# Side-chain swaps in a nanobody against a Eubacteriales phosphoesterase

The target is a phosphoesterase from Eubacteriales, or possibly one domain of it.

Target sequence: MTLLVLSDSHGRVDRISRACELNKGARAILFLGDGLSDLGRAELCGIPVVAVRGNCDFDSSAGASNARYEHIERVGEYNILLTHGHLLGVKEGRSRAVLRAAQLGADILLYGHTHEPEESYIAAGTDVGGVILDKPLRVFNPGSIGRPRGRGASFGVITIRGRDILLSHGEL

Starting nanobody, numbered sequentially along the chain: QVQLQESGGGLVQPGGSLRLSCAASGDISRNWNIGWYRQSPGKQRELVATINFRIGFDHVYSVKGRFTISRENAKNAWYLQMNSLKPEDTGVYYCHAVRLFEPDSWGQGTQVTVSS

Co-folded model of the target and the binder:
């Protein structure tokens, strides 16, 4: 199965729609914040969406005020933590977000806010701020679909096949 | 996963209105993506309208301003209000539901015919 990971659209409704069109086979969109109103106007190609709230999501329309800042989604045997990351200070380093993910037993940490794509892996047995990981933690940022830093607009793709998981970036 | 049954289709003159209903046989949680698709003769099934469920957030989308999707949680039901109908709106209308990470559920379809 394939999951589409988007973040930080910042008014670029068209880029959400384009990412969805390129990934019509996705089982879900995981949206990491800073563009909930853009989601409301985008063509999602009928793909279900799970979203968290970012620091720029002040819109009270259409239930946006009810969106959480943090969400854990179970996909098969994997726990995926969705966060925008602004409340965890990710612009100053990811250590608080990693600690939070470890405390929640996540297998995958998805975060946004920095507009910089990232893919990294933290091995089981690693001490992350006083918590010893009992399983690997994958850390992933899809970059910004709307306002990228350095590179072009980017999104993430998570592919799950049995116990195999691949995280990768796509570019527009 | 859930059984879906459409109702409210039929024959209508151009400019008329129809309201389609979809009833679900089972529990529809807040995580359901629900919607309506249509299939015109000789064409592929296409999206008409959706309500995308999110934690604390509903996304409502319709491809035409004359069509409005709504839901009624107490009845496990959702609706398509179609106004100002045109002959090109003729086709079979399917309700659709999907729970995240589960197979899609489709209704059997209801015919809408807009006579020219």
């Amino acid at each position: 199965m394939t999951l589409l990971v988007l973040s930080d659209s910042h008014g670029r409704v068209d880029r959400i729609s384009r990412a969805c069109e390129l990934n019509k086979g996705a089982r879900a969109i995981l949206f990491l914040g800073d563009g909930l109103s853009d989601l409301g106007r985008a063509e999602l190609c009928g793909i279900p969406v799970v979203a968290v709230r970012g620091n720029c999501d002040f819109d009270s329309s259409a239930g946006a005020s009810n969106a959480r800042y943090e969400h854990i989604e179970r996909v098969g045997e994997y726990n995926i933590l969705l966060t925008h990351g602004h409340l965890l200070g990710v612009k100053e380093g990811r250590s608080r977000a990693v600690l939070r993910a470890a405390q929640l037993g996540a297998d995958i940490l998805l975060y946004g806010h920095t507009h910089e794509p990232e893919e990294s892996y933290i091995a089981a047995g690693t001490d992350v701020g006083g918590v010893i990981l009992d399983k690997p933690l994958r850390v992933f940022n899809p970059g910004s679909i709307g306002r990228p830093r350095g590179r072009g607009a980017s999104f993430g793709v998570i592919t799950i096949r049995g116990r195999d998981i691949l995280l990768s970036h796509g570019e527009l | 996963q859930v059984q879906l049954q459409e109702s409210g289709g039929g024959l209508v003159q151009p400019g008329g209105s129809l309201r389609l209903s979809c009833a679900a046989s089972g529990d529809i949680s807040r995580n359901w993506n629900i919607g309506w698709y249509r299939q015109s003769p000789g064409k592929q099934r296409e999206l008409v309208a959706t309500i995308n469920f999110r934690i604390g957030f509903d996304h409502v989308y319709s491809v035409k301003g004359r069509f409005t999707i709504s839901r009624e949680n107490a009845k496990n039901a959702w609706y398509l209000q179609m106004n100002s109908l045109k002959p090109e709106d003729t086709g079979v209308y399917y309700c659709h539901a999907v729970r995240l990470f589960e197979p899609d559920s489709w209704g059997q379809g209801t015919q809408v015919t807009v006579s020219s």

All structures here, and every gain or loss in binding, are computational estimates rather than measurements.

## F57A, D58Q and V98A

This mutant is predicted to bind more weakly than the starting nanobody. The swaps trim hydrophobic side chains in CDR2 and CDR3 and remove a CDR2 charge. Neither design docks convincingly, so contacts cannot explain the difference. The starting design remains the parent sequence.

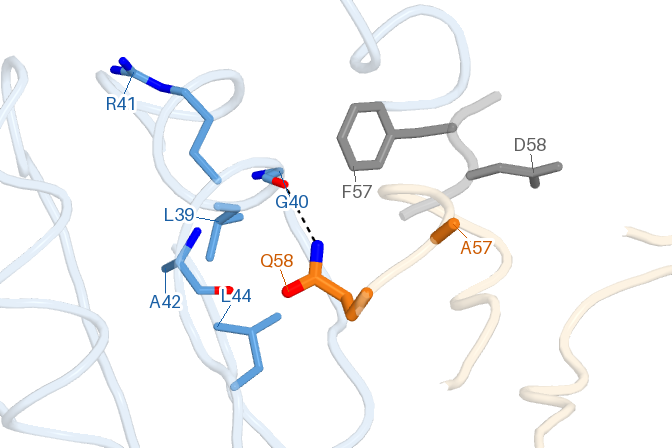
F57A and D58Q near target L39, G40, A42 and L44, with the old binder laid onto the new pose, old side chains gray, new ones orange and target residues blue. These views use one predicted model apiece and draw its polar contacts as dashes; the text counts only contacts that most of the models share.

## N52D and V98A

The modelled interaction gets weaker with this pair. N52D adds a negative charge to CDR2, but there is again no reliable pose to interpret. Both swaps are dropped.

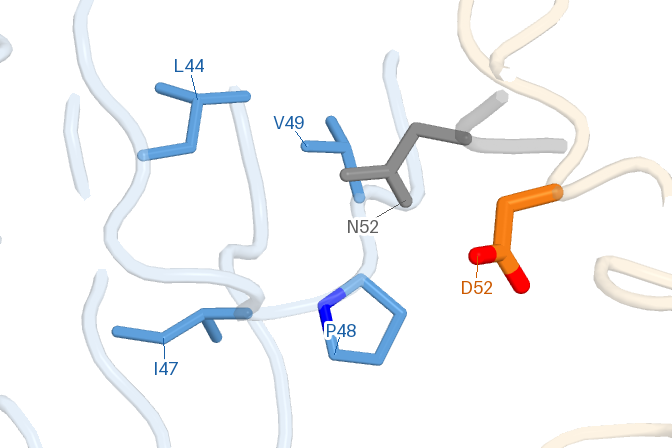
N52D near target L44, I47, P48 and V49.

## G56L and F57L

With two neighboring leucines in CDR2, the mutant comes out behind in the prediction. Its placement is as uncertain as that of the parent sequence, which is kept.

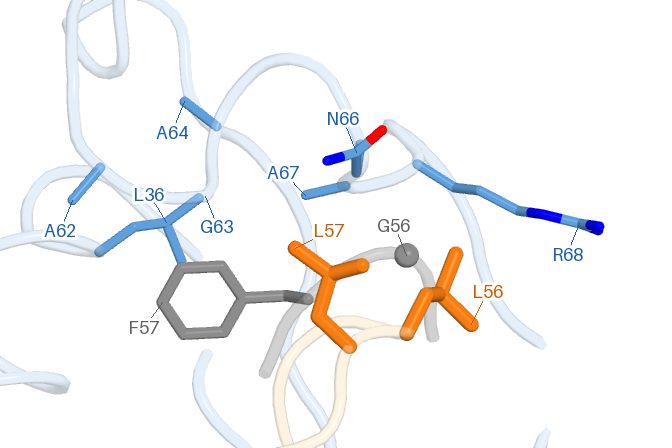
G56L and F57L near target L36, A62, G63 and N66.

## N52Q and R54V

Predicted binding is stronger after these CDR2 swaps, and a credible pose appears. Binder Q52 hydrogen-bonds to the backbone of target I47 and V49 and rests against P48, where a loop runs into a strand. Binder V54 meets target L39 in a helix.

Glutamine reaches farther than asparagine, and valine suits a leucine neighbor better than a charged arginine does. Either could account for the gain. This mutant becomes the parent sequence.

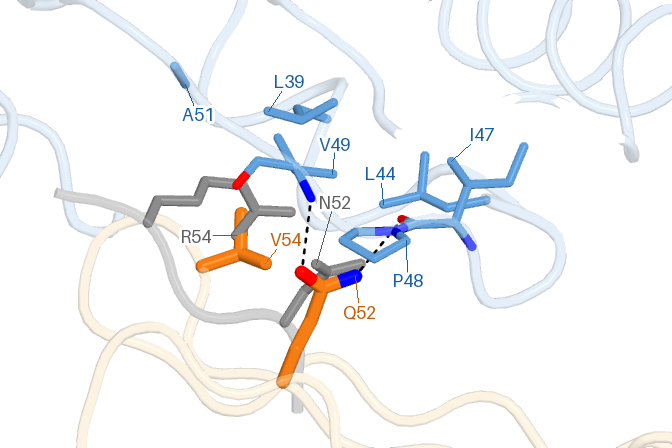
N52Q and R54V near target L39, I47, P48 and V49.

## G56Q, F57H and F101Y

This combination is predicted to bind much more weakly, and the pose becomes unreliable. In the parent sequence, binder G56 grazes target G63 and N66, while F57 contacts target A62. In CDR3, F101 lies against target L3, R27, A28, E73 and V75. Added polarity may suit these partly hydrophobic sites poorly, but no single swap can be blamed. None is kept.

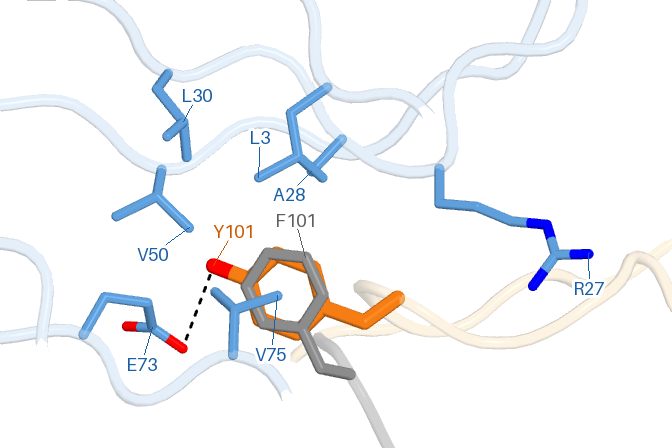
F101Y near target L3, R27, A28, E73 and V75.

## F57L and F101I

Replacing both rings with aliphatic side chains makes the modelled interaction far weaker. No dependable pose remains, so both phenylalanines stay. Because leucine and isoleucine are also hydrophobic, the result suggests that ring size or shape matters at one or both positions.

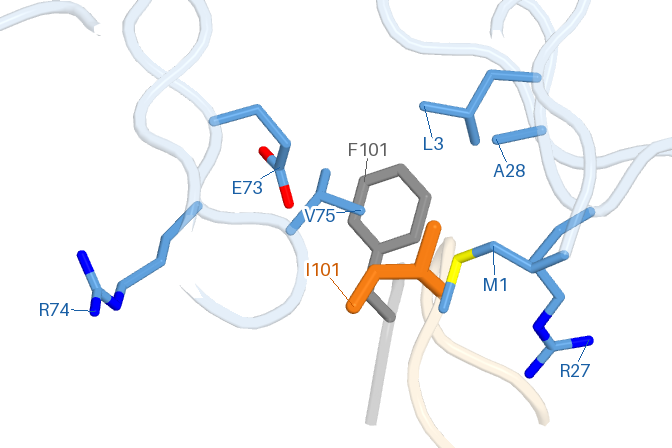
F101I near target M1, L3, A28 and V75.

## W32Y, F53K and D58Q

The mutant comes out ahead in the prediction. None of these residues, in CDR1 and CDR2, touches the target consistently before or after, so the effect may be indirect.

Binder Y37 gains a hydrogen bond to the target C45 backbone, and Q52 now lies against target L44 and G46. Binder Q52 and H59 lose their bonds to the backbone of target V49 and A42, respectively. All three swaps enter the parent sequence.

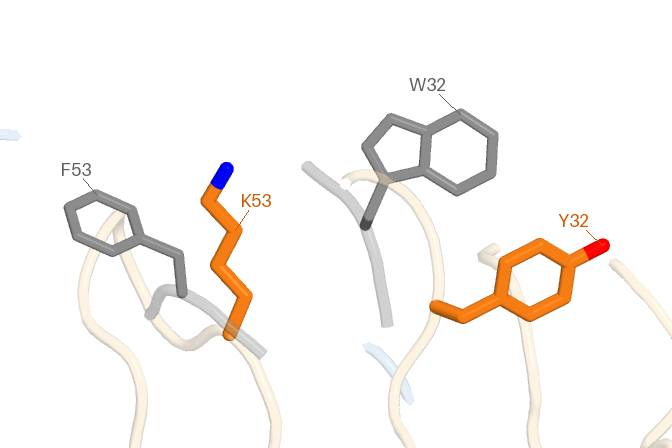
W32Y and F53K, with no target residue close enough to be drawn.

## Q52Y

Tyrosine at position 52 weakens predicted binding. The ring keeps glutamine's contacts with target L44 and G46 and adds I47, but its backbone partner for hydrogen bonding shifts from I47 to G46. Binder N33 and Y37 lose their bonds to the same loop, and V54 moves from target L39 to V49. The bulkier residue seems to disturb its neighbors, and Q52 is retained.

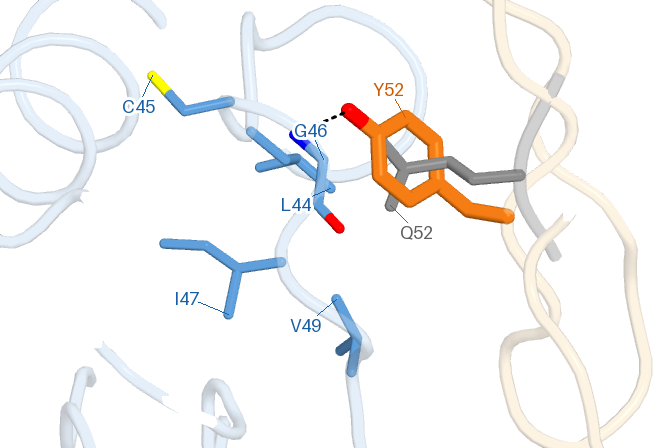
Q52Y near target L44, G46, I47 and V49.

## T50P

Predicted binding is far weaker with this CDR2 swap, which leaves no trustworthy pose. Binder T50 only brushes target G46, so lost contact explains little. Proline restricts the backbone and lacks an amide hydrogen, which could distort the binder here. T50 stays.

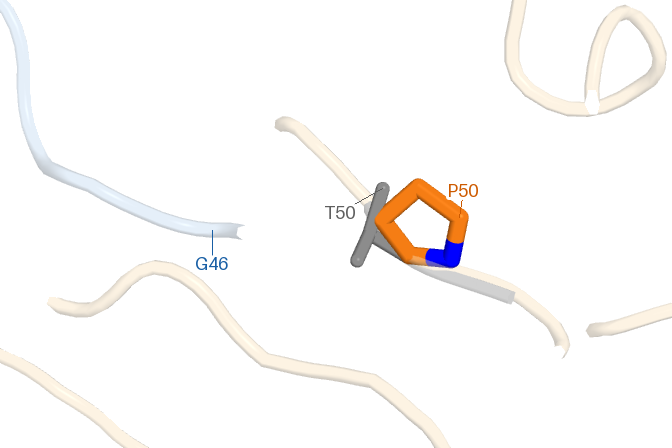
T50P near target G46, with the mutant laid onto the earlier design's pose.

## I55T, F57Y and F101I

This mutant falls far behind in the prediction and cannot be placed with confidence. In the parent sequence, binder I55 in CDR2 sits among target L36, L39, A51, G63, N66 and A67, and F57 touches G63. Binder F101 covers target M1, L3, A28, E73 and V75 and forms a backbone-to-backbone bond with R27.

Threonine brings a hydroxyl into largely nonpolar surroundings, while the other swaps alter or remove a ring. Their effects cannot be separated, and all are discarded.

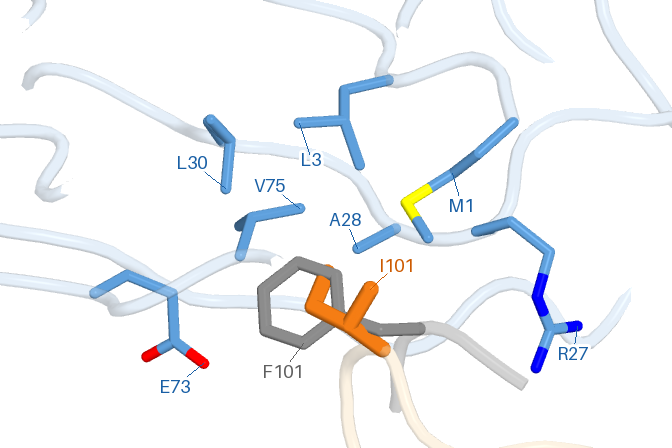
F101I near target M1, L3, R27, A28 and V75.

## E102P

The modelled interaction gets much weaker with proline at this CDR3 position. Both residues make only glancing contact with target R27. Elsewhere some contacts form, but binder N33 and Y37 lose their bonds to the target G46 and C45 backbone, and L100 leaves target A28. A stiffer CDR3 or the missing negative charge near R27 may be responsible. The parent sequence keeps E102.

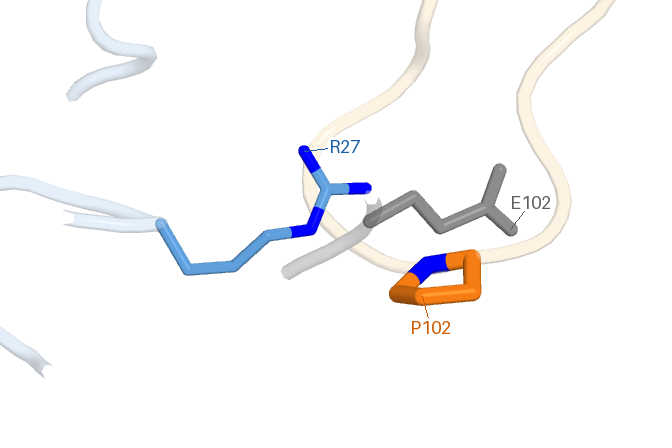
E102P near target R27.

## N33L

This CDR1 mutant is predicted to bind more tightly. Asparagine hydrogen-bonds to the target G46 backbone, whereas leucine nestles against G46 and P48. Binder Q52 shifts from target L44 and G46 toward P48 and regains its bond to the V49 backbone, although binder Y37 loses its bond to target C45.

Nonpolar contact with the proline ring, together with this adjustment, apparently outweighs the lost hydrogen bonds. L33 joins the parent sequence.

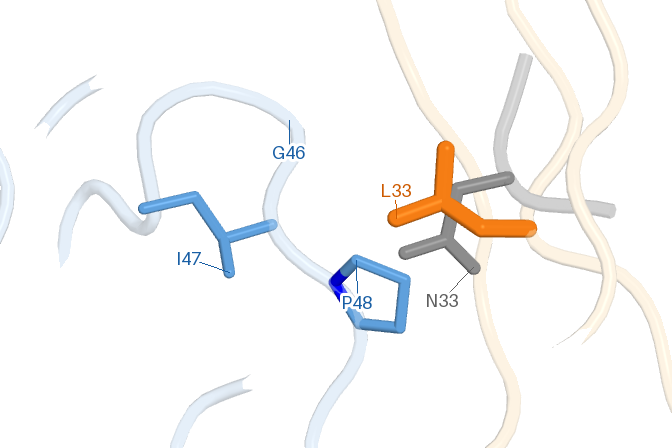
N33L near target G46, I47 and P48.

## H59W and L100E

Together these swaps make predicted binding much weaker and the pose uncertain. In the parent sequence, H59 in CDR2 contacts target G40 and L44 and bonds to the A42 backbone. Binder L100 in CDR3 rests on target P48 and V50. Tryptophan may crowd the first site, and glutamate would put a charge on the nonpolar second one. Neither is carried forward.

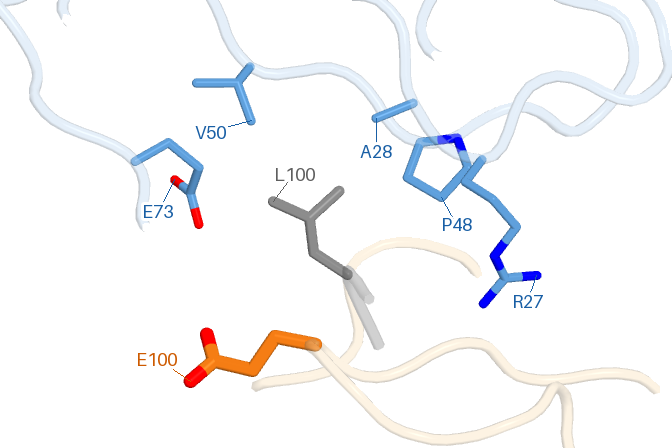
L100E near target A28, P48 and V50, with the mutant laid onto the earlier design's pose.

## I55V

Shortening this side chain by one carbon strengthens the modelled interaction. Binder I55 presses against target A51 and A67, while valine only skims L36, L39, A51 and G63. Meanwhile, binder Y32 gains contact with target V50 and E73, including a hydrogen bond to E73, and binder L33, V54 and L100 shed some packing.

The smaller residue may let the nanobody settle so that CDR1 engages the target's strands. V55 is adopted into the parent sequence.

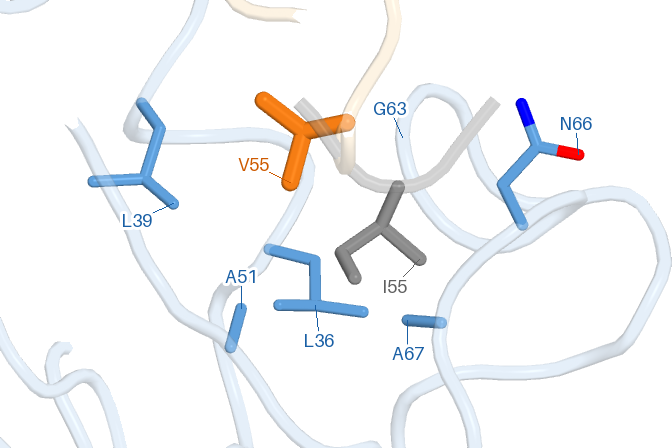
I55V near target L36, L39, A51 and G63.

## V98A, R99K and L100V

These CDR3 swaps leave the mutant behind in the prediction. Alanine at 98 keeps little of valine's contact with target P48. The backbone of binder R99 bonds to target R27, but K99 has no lasting contact. Binder V100 keeps P48 and trades target A28 for V50. Despite new packing on the target's C45–I47 loop, binder Y32 loses V50 and E73. The parent sequence is unchanged.

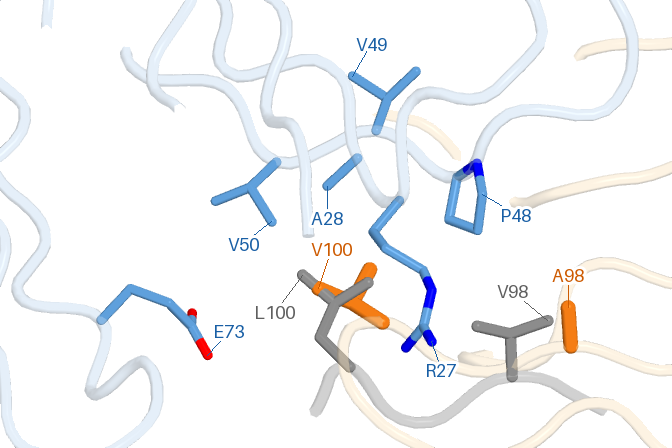
V98A and L100V near target A28, P48 and V50.

## Q52N and F57T

The nanobody is predicted to bind far more weakly with this pair. Binder Q52 bonds to the target I47 and V49 backbone and contacts L44, P48 and V49, whereas N52 merely touches V49. Binder F57 spans target S37, L39, G40, A62 and G63, but threonine holds none of them. Binder H59 also loses its bonds to the target L39 and A42 backbone. Both replacements look too short, and neither is kept.

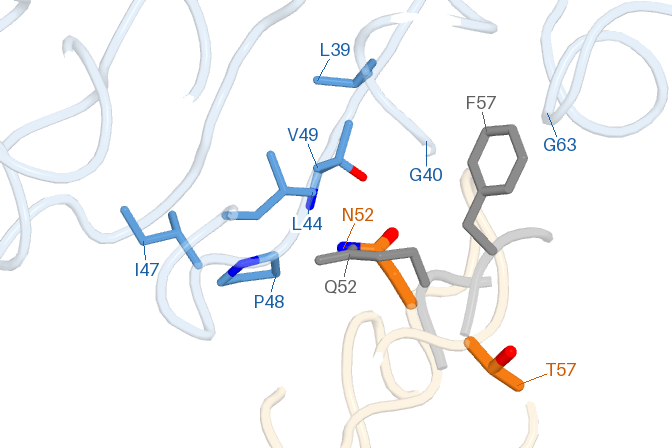
Q52N and F57T near target L39, G40, I47, V49 and G63.

## V98A and L100V

Predicted binding is weaker for this mutant. Binder A98 again has only marginal contact with target P48. Binder V100 keeps the leucine's partners, target A28 and P48, and adds V50, yet binder Y32 once more loses V50 and E73. With R99 intact, the two smaller side chains suffice for a decline, possibly by shifting the binder around P48. Both swaps are dropped.

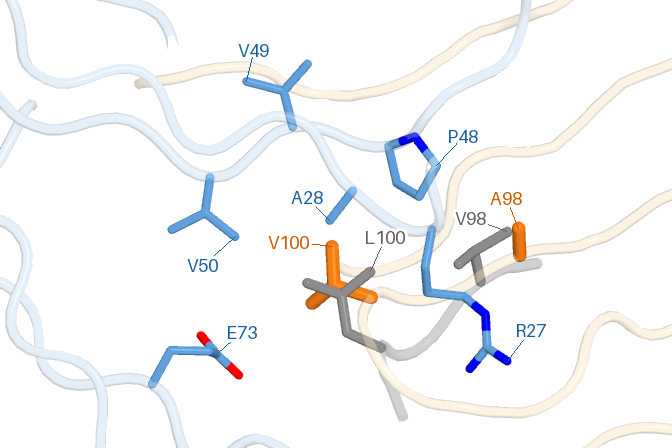
V98A and L100V near target A28, P48, V50 and E73.

## What the target wants from a binder

The best design carries W32Y, N33L, N52Q, F53K, R54V, I55V and D58Q. It has a confidently modelled interface and is predicted to bind far more tightly than the starting nanobody.

Final sequence: QVQLQESGGGLVQPGGSLRLSCAASGDISRNYLIGWYRQSPGKQRELVATIQKVVGFQHVYSVKGRFTISRENAKNAWYLQMNSLKPEDTGVYYCHAVRLFEPDSWGQGTQVTVSS

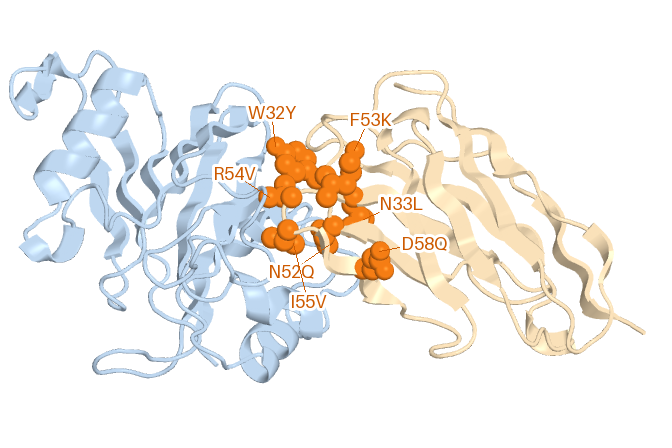
The final complex, with the target pale blue, the binder pale orange and side chains that differ from the start as orange spheres.

The predictions favor nonpolar side chains around target P48, supplied by binder L33, V98 and L100. Nearby, they favor polar groups that reach the target's backbone: binder Q52 bonds to I47 and V49, H59 to L39 and A42, and framework Y61 to G46.

Phenylalanines cover the flanks, with binder F57 on the target's S37–G40 helix and A62–G63 loop, and F101 on M1, L3, R27, E73 and V75. Binder Y32 bonds to target E73, and valine is preferred to isoleucine at binder position 55. Target R27 bonds to the backbone of binder R99 and E102 and forms a salt bridge with D104.

The predictions disfavor proline at binder positions 50 and 102 and tyrosine at 52. On the less direct evidence of combined swaps, they also argue against replacing either phenylalanine, shortening Q52, shrinking V98 and L100 together, or pairing a bulkier residue at 59 with a charge at 100.